The target is Cx9C motif-containing protein 4, mitochondrial, from Sporidiobolaceae.

Target sequence: MPVSSDPPCHPEACAIQTCLMNKGYQEERCVAHILKLYECCATLYQQRGDGAEGGPSCPNPTVLRRKLEQMKGAAGKQ

Starting antibody Fv, with heavy (HC) and light (LC) chains each numbered sequentially: VH: QVQLVQSGGEVKKPGASVKVSCKASGYKVRGLIMSWVRQAPGQGLEWMGWIYPLIEVAKYAQKVQGRVSMTIDTHTSTANMELRSLRSDDTAVYYCAKINFFPPDTSPEGDMDVWGQGTTVTVSS VL: DVVMTQSPLSLPVTLGQPASISCRSSQSLVSSDGEALLSWFQQRPGQSPRRLIYKASKRDSGVPDRFSGSGSGTDFTLKISRVEAEDVGVYYCMQSGWFPATFGGGTKVEIK

Here is the predicted structure of the unmutated complex.
């Protein structure tokens, strides 16, 4: 399948890059978009299983879970 | 404008490892997506993989899967590619290239618009 | 992996004459938005590759208009309307519609 016809979570990854360009690559101003990508990736693995191919935009499930835990902990402190 | 400057050439024996560095001049590298491509003597270009450190995604070509690690050090704006268990057919010039990930009209993985100067790795006994 | 086949492998050309390089993919490169995800790169002797054309036909910034790309689906062509001495080198097509990205074998353009 062509990458652009079925890339998992591609719009969410594009939103990160758009945010970075609009915010002068100040990553902390784009954290919400990163979280939205990771939530999309989590849904993908829940629906297709942890063995599913995450494509170009999703980290593997072990990395994803760690990053979500880290980001939820940081958001809880805001 | 991003500029990519790579580490110097290396001569290695089979079974060793090599690390090739690629420094992004004048810019923070974490938001960049870095691809690695190699070229054996007299041969064509072979994609090896890419890394997007901001979202912690790295993807590797199957031929080098298990032997390659790609990392980025955002403090030094330096991408590193390590290739382990070297063989004579790993002799090549190794290039880093910036991917222009998700600008208005591109797809992922495909837009290597800025290239480093190349690093020659020779594997011989 | 998607196989990219270039022809010819070697293309000797007289200065000022046109050159045409063909690239065929084993799978369609047309994305859901109708774009063909095919790029052309130039590698001059002793230099790193430089992108010339993306999305089959769009010239990159600073690329002279004597370079043009065409094609859709699986068949693509790079044309140089009048070859100049600086055009000597190897030209590669690359697909980015399928993971992993793959290159054609290259076409060496030489001056006779």
């Amino acid at each position: 399948m062509p990458v652009s016809s079925d890339p998992p979570c591609h719009p969410e990854a594009c939103a990160i890059q758009t945010c970075l360009m609009n915010k002068g690559y100040q990553e902390e101003r784009c954290v919400a978009h990163i979280l939205k990508l990771y939530e999309c990736c989590a849904t993908l693995y829940q629906q297709r299983g942890d063995g599913a191919e995450g494509g170009p935009s999703c980290p593997n499930p072990t990395v994803l879970r760690r990053k979500l835990e880290q980001m939820k902990g940081a958001a809880g402190k805001q | 404008q991003v500029q990519l400057v790579q580490s110097g050439g290396e001569v290695k024996k089979p079974g060793a490892s090599v690390k090739v560095s690629c420094k992004a001049s004048g810019y923070k590298v974490r938001g960049l997506i870095m691809s690695w491509v190699r070229q054996a003597p007299g041969q064509g270009l072979e994609w090896m993989g890419w890394i997007y450190p901001l979202i912690e995604v790295a993807k590797y070509a199957q031929k080098v899967q298990g032997r390659v690690s790609m990392t980025i050090d955002t403090h030094t704006s330096t991408a590193n590619m390590e290739l382990r268990s070297l063989r004579s057919d790993d002799t090549a010039v190794y290039y880093c290239a910036k991917i222009n990930f998700f600008p208005p009209d591109t797809s992922p993985e495909g837009d290597m618009d800025v290239w480093g100067q190349g690093t020659t790795v020779t594997v011989s006994s | 992996d998607v196989v990219m086949t270039q022809s010819p492998l070697s293309l000797p050309v007289t200065l000022g004459q046109p050159a045409s390089i063909s690239c065929r993919s084993s799978q369609s490169l047309v994305s859901s938005d109708g774009e063909a995800l095919l790029s052309w790169f130039q590698q001059r002797p002793g230099q790193s590759p430089r992108r010339l054309i993306y999305k089959a036909s769009k010239r990159d910034s600073g690329v002279p208009d004597r370079f043009s790309g065409s094609g859709s689906g699986t068949d693509f062509t790079l044309k140089i309307s009048r070859v100049e001495a600086e055009d000597v080198g190897v030209y590669y097509c690359m697909q980015s519609g399928w993971f992993p990205a793959t290159f054609g074998g290259g076409t060496k353009v030489e001056i006779k």

All structures and binding outcomes here are predictions from modeled interfaces, not measurements.

## Mutant 1: LC Ser31Gly

LC Ser31Gly was predicted to be tolerated, with essentially no change from the starting design. Neither serine nor glycine at this CDR-L1 position made steady contact with the target. HC Pro104 gained packing on target Cys14, and HC Thr106 a backbone hydrogen bond to target His10, without net benefit. The starting design was kept.

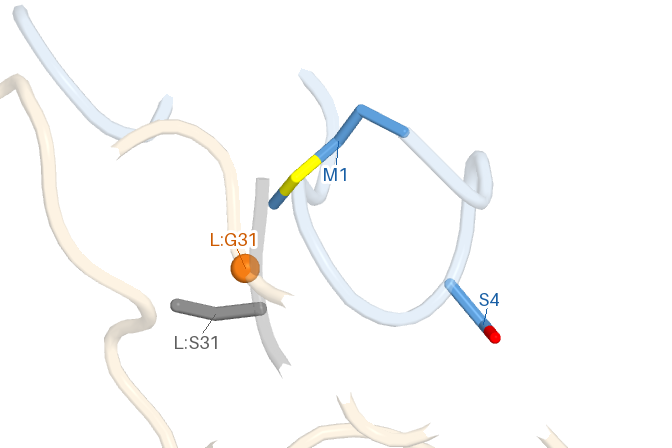
LC Ser31Gly near target Met1 and Ser4, with the old side chain gray, the new one orange and target residues blue. In every panel, a dashed line is a polar contact in that particular model; only those that persist from model to model count as bonds in the text.

## Mutant 2: HC Glu109Asp

The prediction for HC Glu109Asp was severely damaging. Glu109, in CDR-H3, had no steady target contact, yet the mutant could not be placed reliably on the target. The contacts do not explain this, though shortening the side chain may have disturbed the loop's shape. The mutation was dropped.

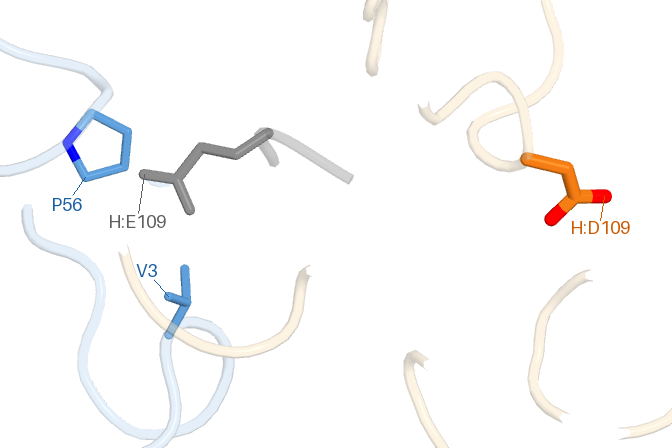
HC Glu109Asp laid onto the earlier design's pose, with target Val3 and Pro56.

## Mutant 3: HC Phe102Gln

HC Phe102Gln was also predicted to be highly damaging. The CDR-H3 phenylalanine had packed against Ala13, Cys14 and Gln17 on a target helix, whereas the mutant found no convincing binding mode. Polar glutamine may be a poor substitute for a hydrophobic group here. The starting design remained the best design so far.

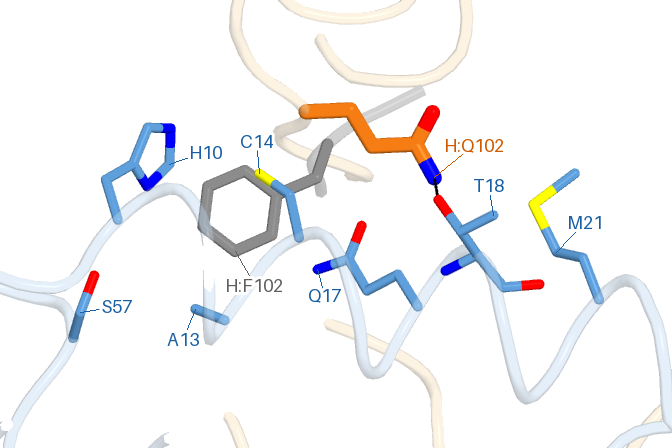
HC Phe102Gln beside target His10, Ala13, Cys14 and Gln17.

## Mutant 4: HC Glu56Ala

HC Glu56Ala was predicted to be advantageous. In CDR-H2, glutamate had packed on target Val63 and Lys67 and formed salt bridges with target Arg66 and Lys67. Alanine kept only the packing on Lys67. Elsewhere, HC Pro104 gained packing on target Cys14, while HC Arg30 and Ile55 lost theirs on target Glu27 and Tyr38, respectively.

Exposed salt bridges do not always repay the cost of stripping water from their charges, which may be why a small neutral residue did better. This mutant became the best design so far.

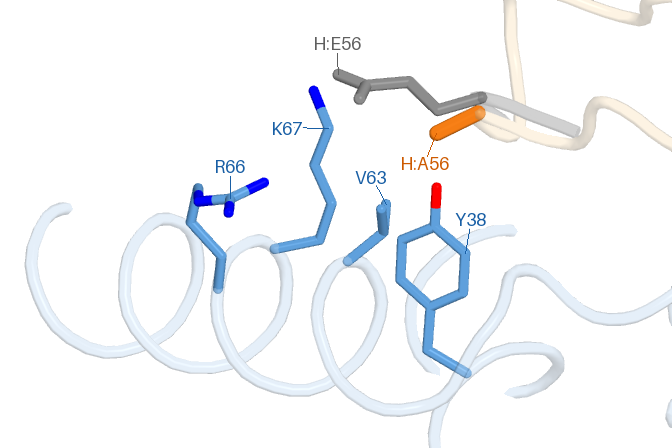
HC Glu56Ala with target Tyr38, Val63, Arg66 and Lys67.

## Mutant 5: HC Ala56Asp

At the same position, HC Ala56Asp was predicted to be damaging. Aspartate packed on target Val63 instead of Lys67 and formed no salt bridge. HC Lys59 gained packing on target Gly55, but this did not compensate. As with glutamate, bringing a carboxylate against this helix plausibly cost more than it returned. Alanine stayed.

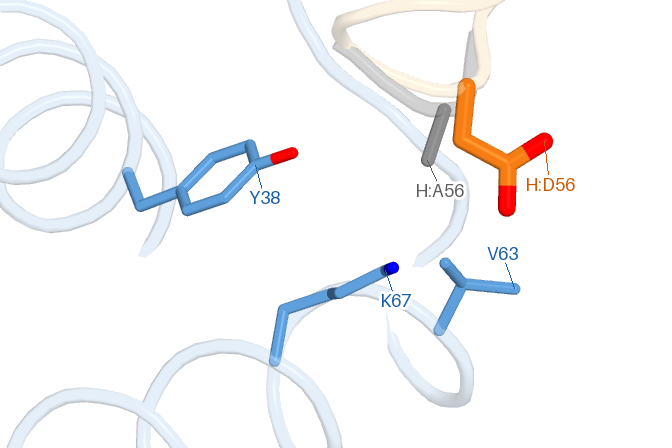
HC Ala56Asp with target Tyr38, Val63 and Lys67.

## Mutant 6: HC Lys28Arg/Phe102Val

Together, HC Lys28Arg/Phe102Val were predicted to be advantageous. Neither lysine nor arginine at position 28, in CDR-H1, engaged the target steadily. Phe102 had by now been resting on target His10, while valine only grazed target Met21. The antibody shifted: HC Glu109 packed on target Pro56, LC Ser31 and Leu37 reached target Ser5, and HC Pro104 left target Cys14.

Valine is smaller than phenylalanine but, unlike glutamine, still nonpolar, so it may have allowed a better seating. Neither mutation can be credited separately, and both were carried forward.

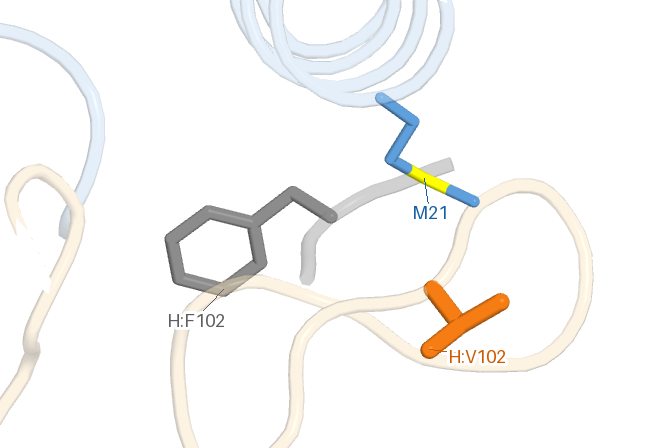
HC Phe102Val near target Met21, with the old binder laid onto the new pose.

## Mutant 7: HC Ile55Lys/Ala56Leu

HC Ile55Lys/Ala56Leu was predicted to be strongly damaging. Ile55 had packed on target Leu37 and Ser57, with a backbone hydrogen bond to target Tyr38, and Ala56 had touched target Lys67. The mutant yielded no dependable complex. Lysine may have put a charge against a hydrophobic surface, or leucine may have crowded the neighboring helix. Both were discarded.

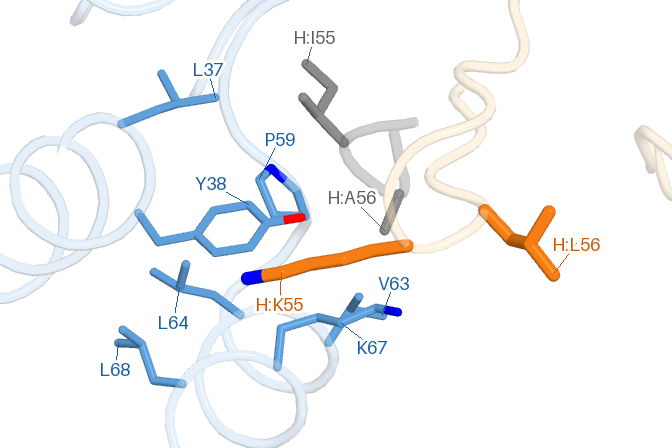
HC Ile55Lys/Ala56Leu laid onto the earlier design's pose, with target Leu37, Tyr38, Val63 and Lys67.

## Mutant 8: HC Leu54Asp/LC Ser31Thr

The model rated HC Leu54Asp/LC Ser31Thr as very damaging. HC Leu54 had packed on target Glu27 and Ile34, and LC Ser31 on target Ser5, but the mutant's placement was too uncertain to assign contacts. Aspartate would both remove hydrophobic packing and bring a negative charge near Glu27. That is a plausible cause, although threonine may also have contributed. Neither was kept.

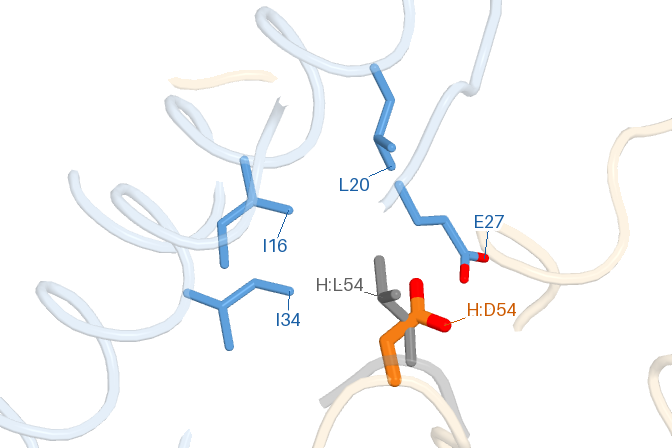
HC Leu54Asp laid onto the earlier design's pose, with target Ile16, Leu20, Glu27 and Ile34.

## Mutant 9: LC Ser31Ala/Leu37Ile

In CDR-L1, LC Ser31Ala/Leu37Ile was predicted to be damaging. Alanine preserved the packing on target Ser5, but isoleucine lost the contact that leucine had made there, perhaps because it branches closer to the backbone.

HC Glu109 also left target Pro56, and HC Lys59 lost a salt bridge to target Glu53. New contacts from HC Leu54 to target Leu20 and from the HC Pro104 backbone to target His10 did not make up the difference. The best design so far was unchanged.

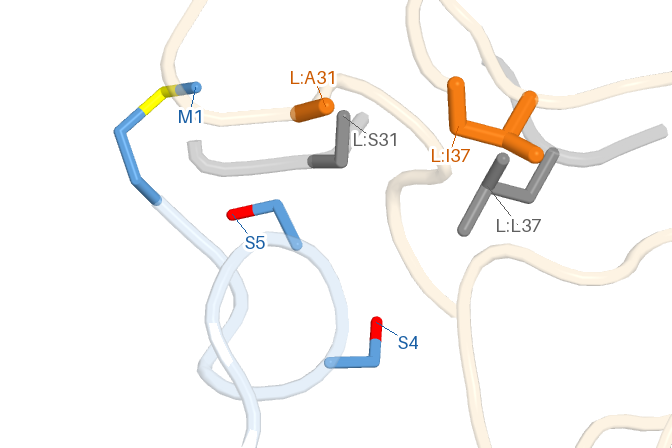
LC Ser31Ala/Leu37Ile near target Met1, Ser4 and Ser5.

## Mutant 10: HC Arg30Ser

For HC Arg30Ser, the predicted effect was advantageous. The CDR-H1 arginine had simply packed on target Glu27. Serine packed on both Tyr25 and Glu27 of the target, and hydrogen-bonded to Glu27 and the Tyr25 backbone. A short side chain with a hydroxyl seems to fit this spot more closely than a long, flexible cation. Although the salt bridge from HC Lys59 to target Glu53 disappeared, this became the best design so far.

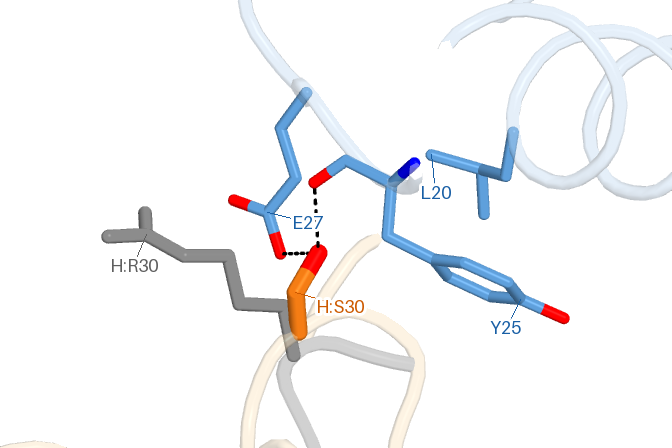
HC Arg30Ser with target Leu20, Tyr25 and Glu27.

## Mutant 11: LC Leu37Tyr/Trp98His

LC Leu37Tyr/Trp98His was predicted to be damaging. Tyrosine gave up leucine's packing on target Ser5. In CDR-L3, histidine traded tryptophan's packing on target Val3 for packing and a hydrogen bond with target Asp6.

The pose moved, and target Gln17 lost its contacts with HC Phe101 and Pro103, hydrogen-bonding instead to HC Tyr52 and the HC Gly31 backbone. HC Glu109 also left target Pro56. The new polar contacts apparently did not replace the lost ones, and the pair was rejected.

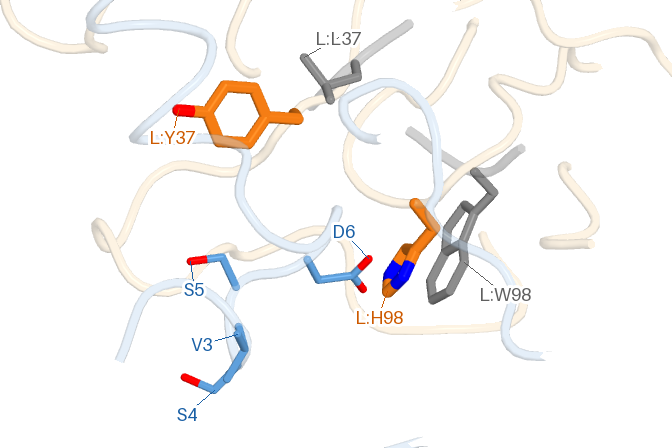
LC Leu37Tyr/Trp98His with target Val3, Ser4, Ser5 and Asp6.

## Mutant 12: HC Pro108Asn

A large damaging effect was predicted for HC Pro108Asn. Proline had only brushed target His10, and asparagine made no lasting contact. Nevertheless, the antibody shifted. HC Pro103 came off target Cys14 and Gln17, and the HC Phe101 backbone lost its hydrogen bond to Gln17, while LC Phe99 gained packing on target Pro56. Proline restricts the backbone, so its value may lie in shaping CDR-H3. It was retained.

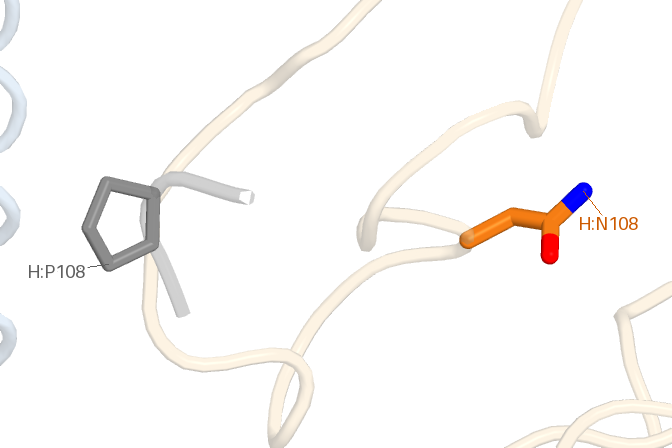
HC Pro108Asn, with the old binder laid onto the new pose and no target residue close enough to draw.

## Mutant 13: HC Pro108Asn/LC Phe99Tyr

HC Pro108Asn/LC Phe99Tyr was predicted to be damaging relative to the best design so far, though less so than HC Pro108Asn alone. Asparagine again made no steady contact, and HC Phe101 and Pro103 again lost interactions with target Gln17.

LC Phe99 had scarcely reached target Glu53, whereas tyrosine packed on target Pro56. Tyrosine may have softened the loss, but that contact does not explain how, since phenylalanine also made it in the previous mutant. Neither mutation was adopted.

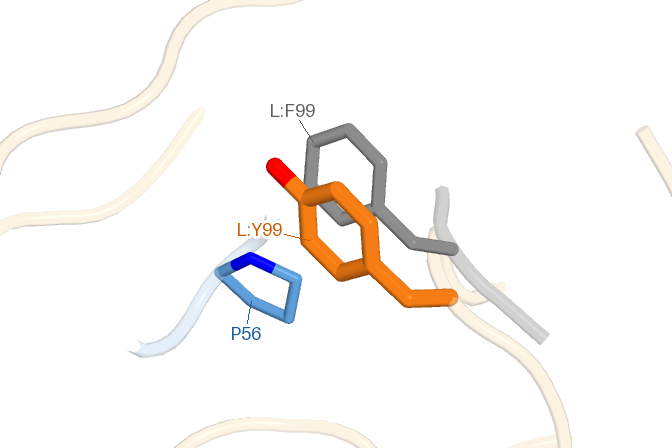
LC Phe99Tyr near target Pro56, with the old binder laid onto the new pose.

## Mutant 14: LC Ser31Asp

LC Ser31Asp was predicted to be severely damaging. Serine now made a backbone hydrogen bond to target Ser5, while aspartate had no steady contact. The pose shifted, and target Gln17 again exchanged its hydrogen bond to HC Phe101 for one to HC Tyr52. Repulsion from nearby target Asp6 is a possible cause, consistent with neutral glycine having been tolerated earlier. Serine stayed.

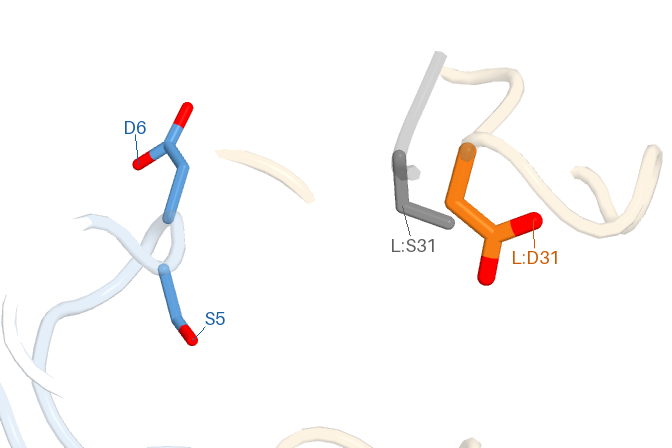
LC Ser31Asp beside target Ser5 and Asp6.

## Mutant 15: HC Glu109Pro

The predicted outcome of HC Glu109Pro was highly damaging. Glutamate had packed on target Pro56, and proline did not. HC Phe101 and Pro103 lost interactions with target Gln17, and HC Ser30 lost its hydrogen bond to the target Tyr25 backbone. Gains by HC Gly31, Tyr52 and Ile55 did not offset this. Since aspartate also fared poorly here, CDR-H3 may depend on glutamate's particular geometry. The mutation was not kept.

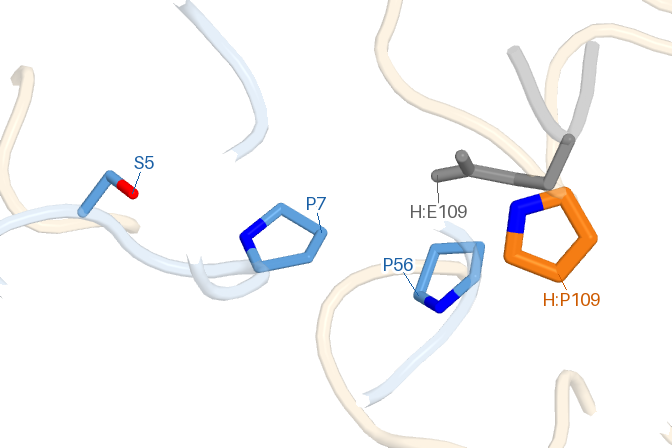
HC Glu109Pro with target Ser5, Pro7 and Pro56.

## The final design

The best design overall was mutant 10, carrying HC Lys28Arg/Arg30Ser/Glu56Ala/Phe102Val. It was predicted to bind far better than the starting design, with moderate confidence in the modeled interface.

Final sequences: VH: QVQLVQSGGEVKKPGASVKVSCKASGYRVSGLIMSWVRQAPGQGLEWMGWIYPLIAVAKYAQKVQGRVSMTIDTHTSTANMELRSLRSDDTAVYYCAKINFVPPDTSPEGDMDVWGQGTTVTVSS VL: DVVMTQSPLSLPVTLGQPASISCRSSQSLVSSDGEALLSWFQQRPGQSPRRLIYKASKRDSGVPDRFSGSGSGTDFTLKISRVEAEDVGVYYCMQSGWFPATFGGGTKVEIK

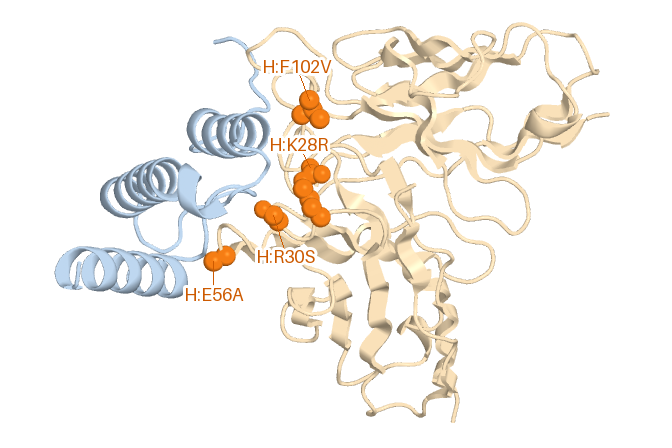
The whole final complex, with the target pale blue, the binder pale orange and side chains that differ from the start shown as orange spheres.

## What this target wants

The predictions favored a small hydroxyl-bearing residue at HC 30, against target Tyr25 and Glu27, and a small neutral one at HC 56, against target Lys67. Hydrophobic HC Leu54 and Ile55 covered target Ile34 and Leu37, while HC Trp50, Val57 and Lys59 held the target loop from Gly55 to Pro59. HC Arg28 also contacted target Tyr25 in the final model, though its contribution was never isolated.

In CDR-H3, the models favored keeping HC Phe101 and Pro103 against target Cys14 and Gln17, with a nonpolar residue at HC 102 and with HC Pro108 and Glu109 intact. LC Ser31, Ser32, Leu37 and Trp98 engaged the target's N-terminal loop.

The predictions argued against acidic residues at HC 56 and LC 31, glutamine at HC 102, and changes that pulled CDR-H3 off target Gln17. Charges at HC 54 or 55 and replacements for LC Leu37 also looked unfavorable, although these were tested only alongside other mutations.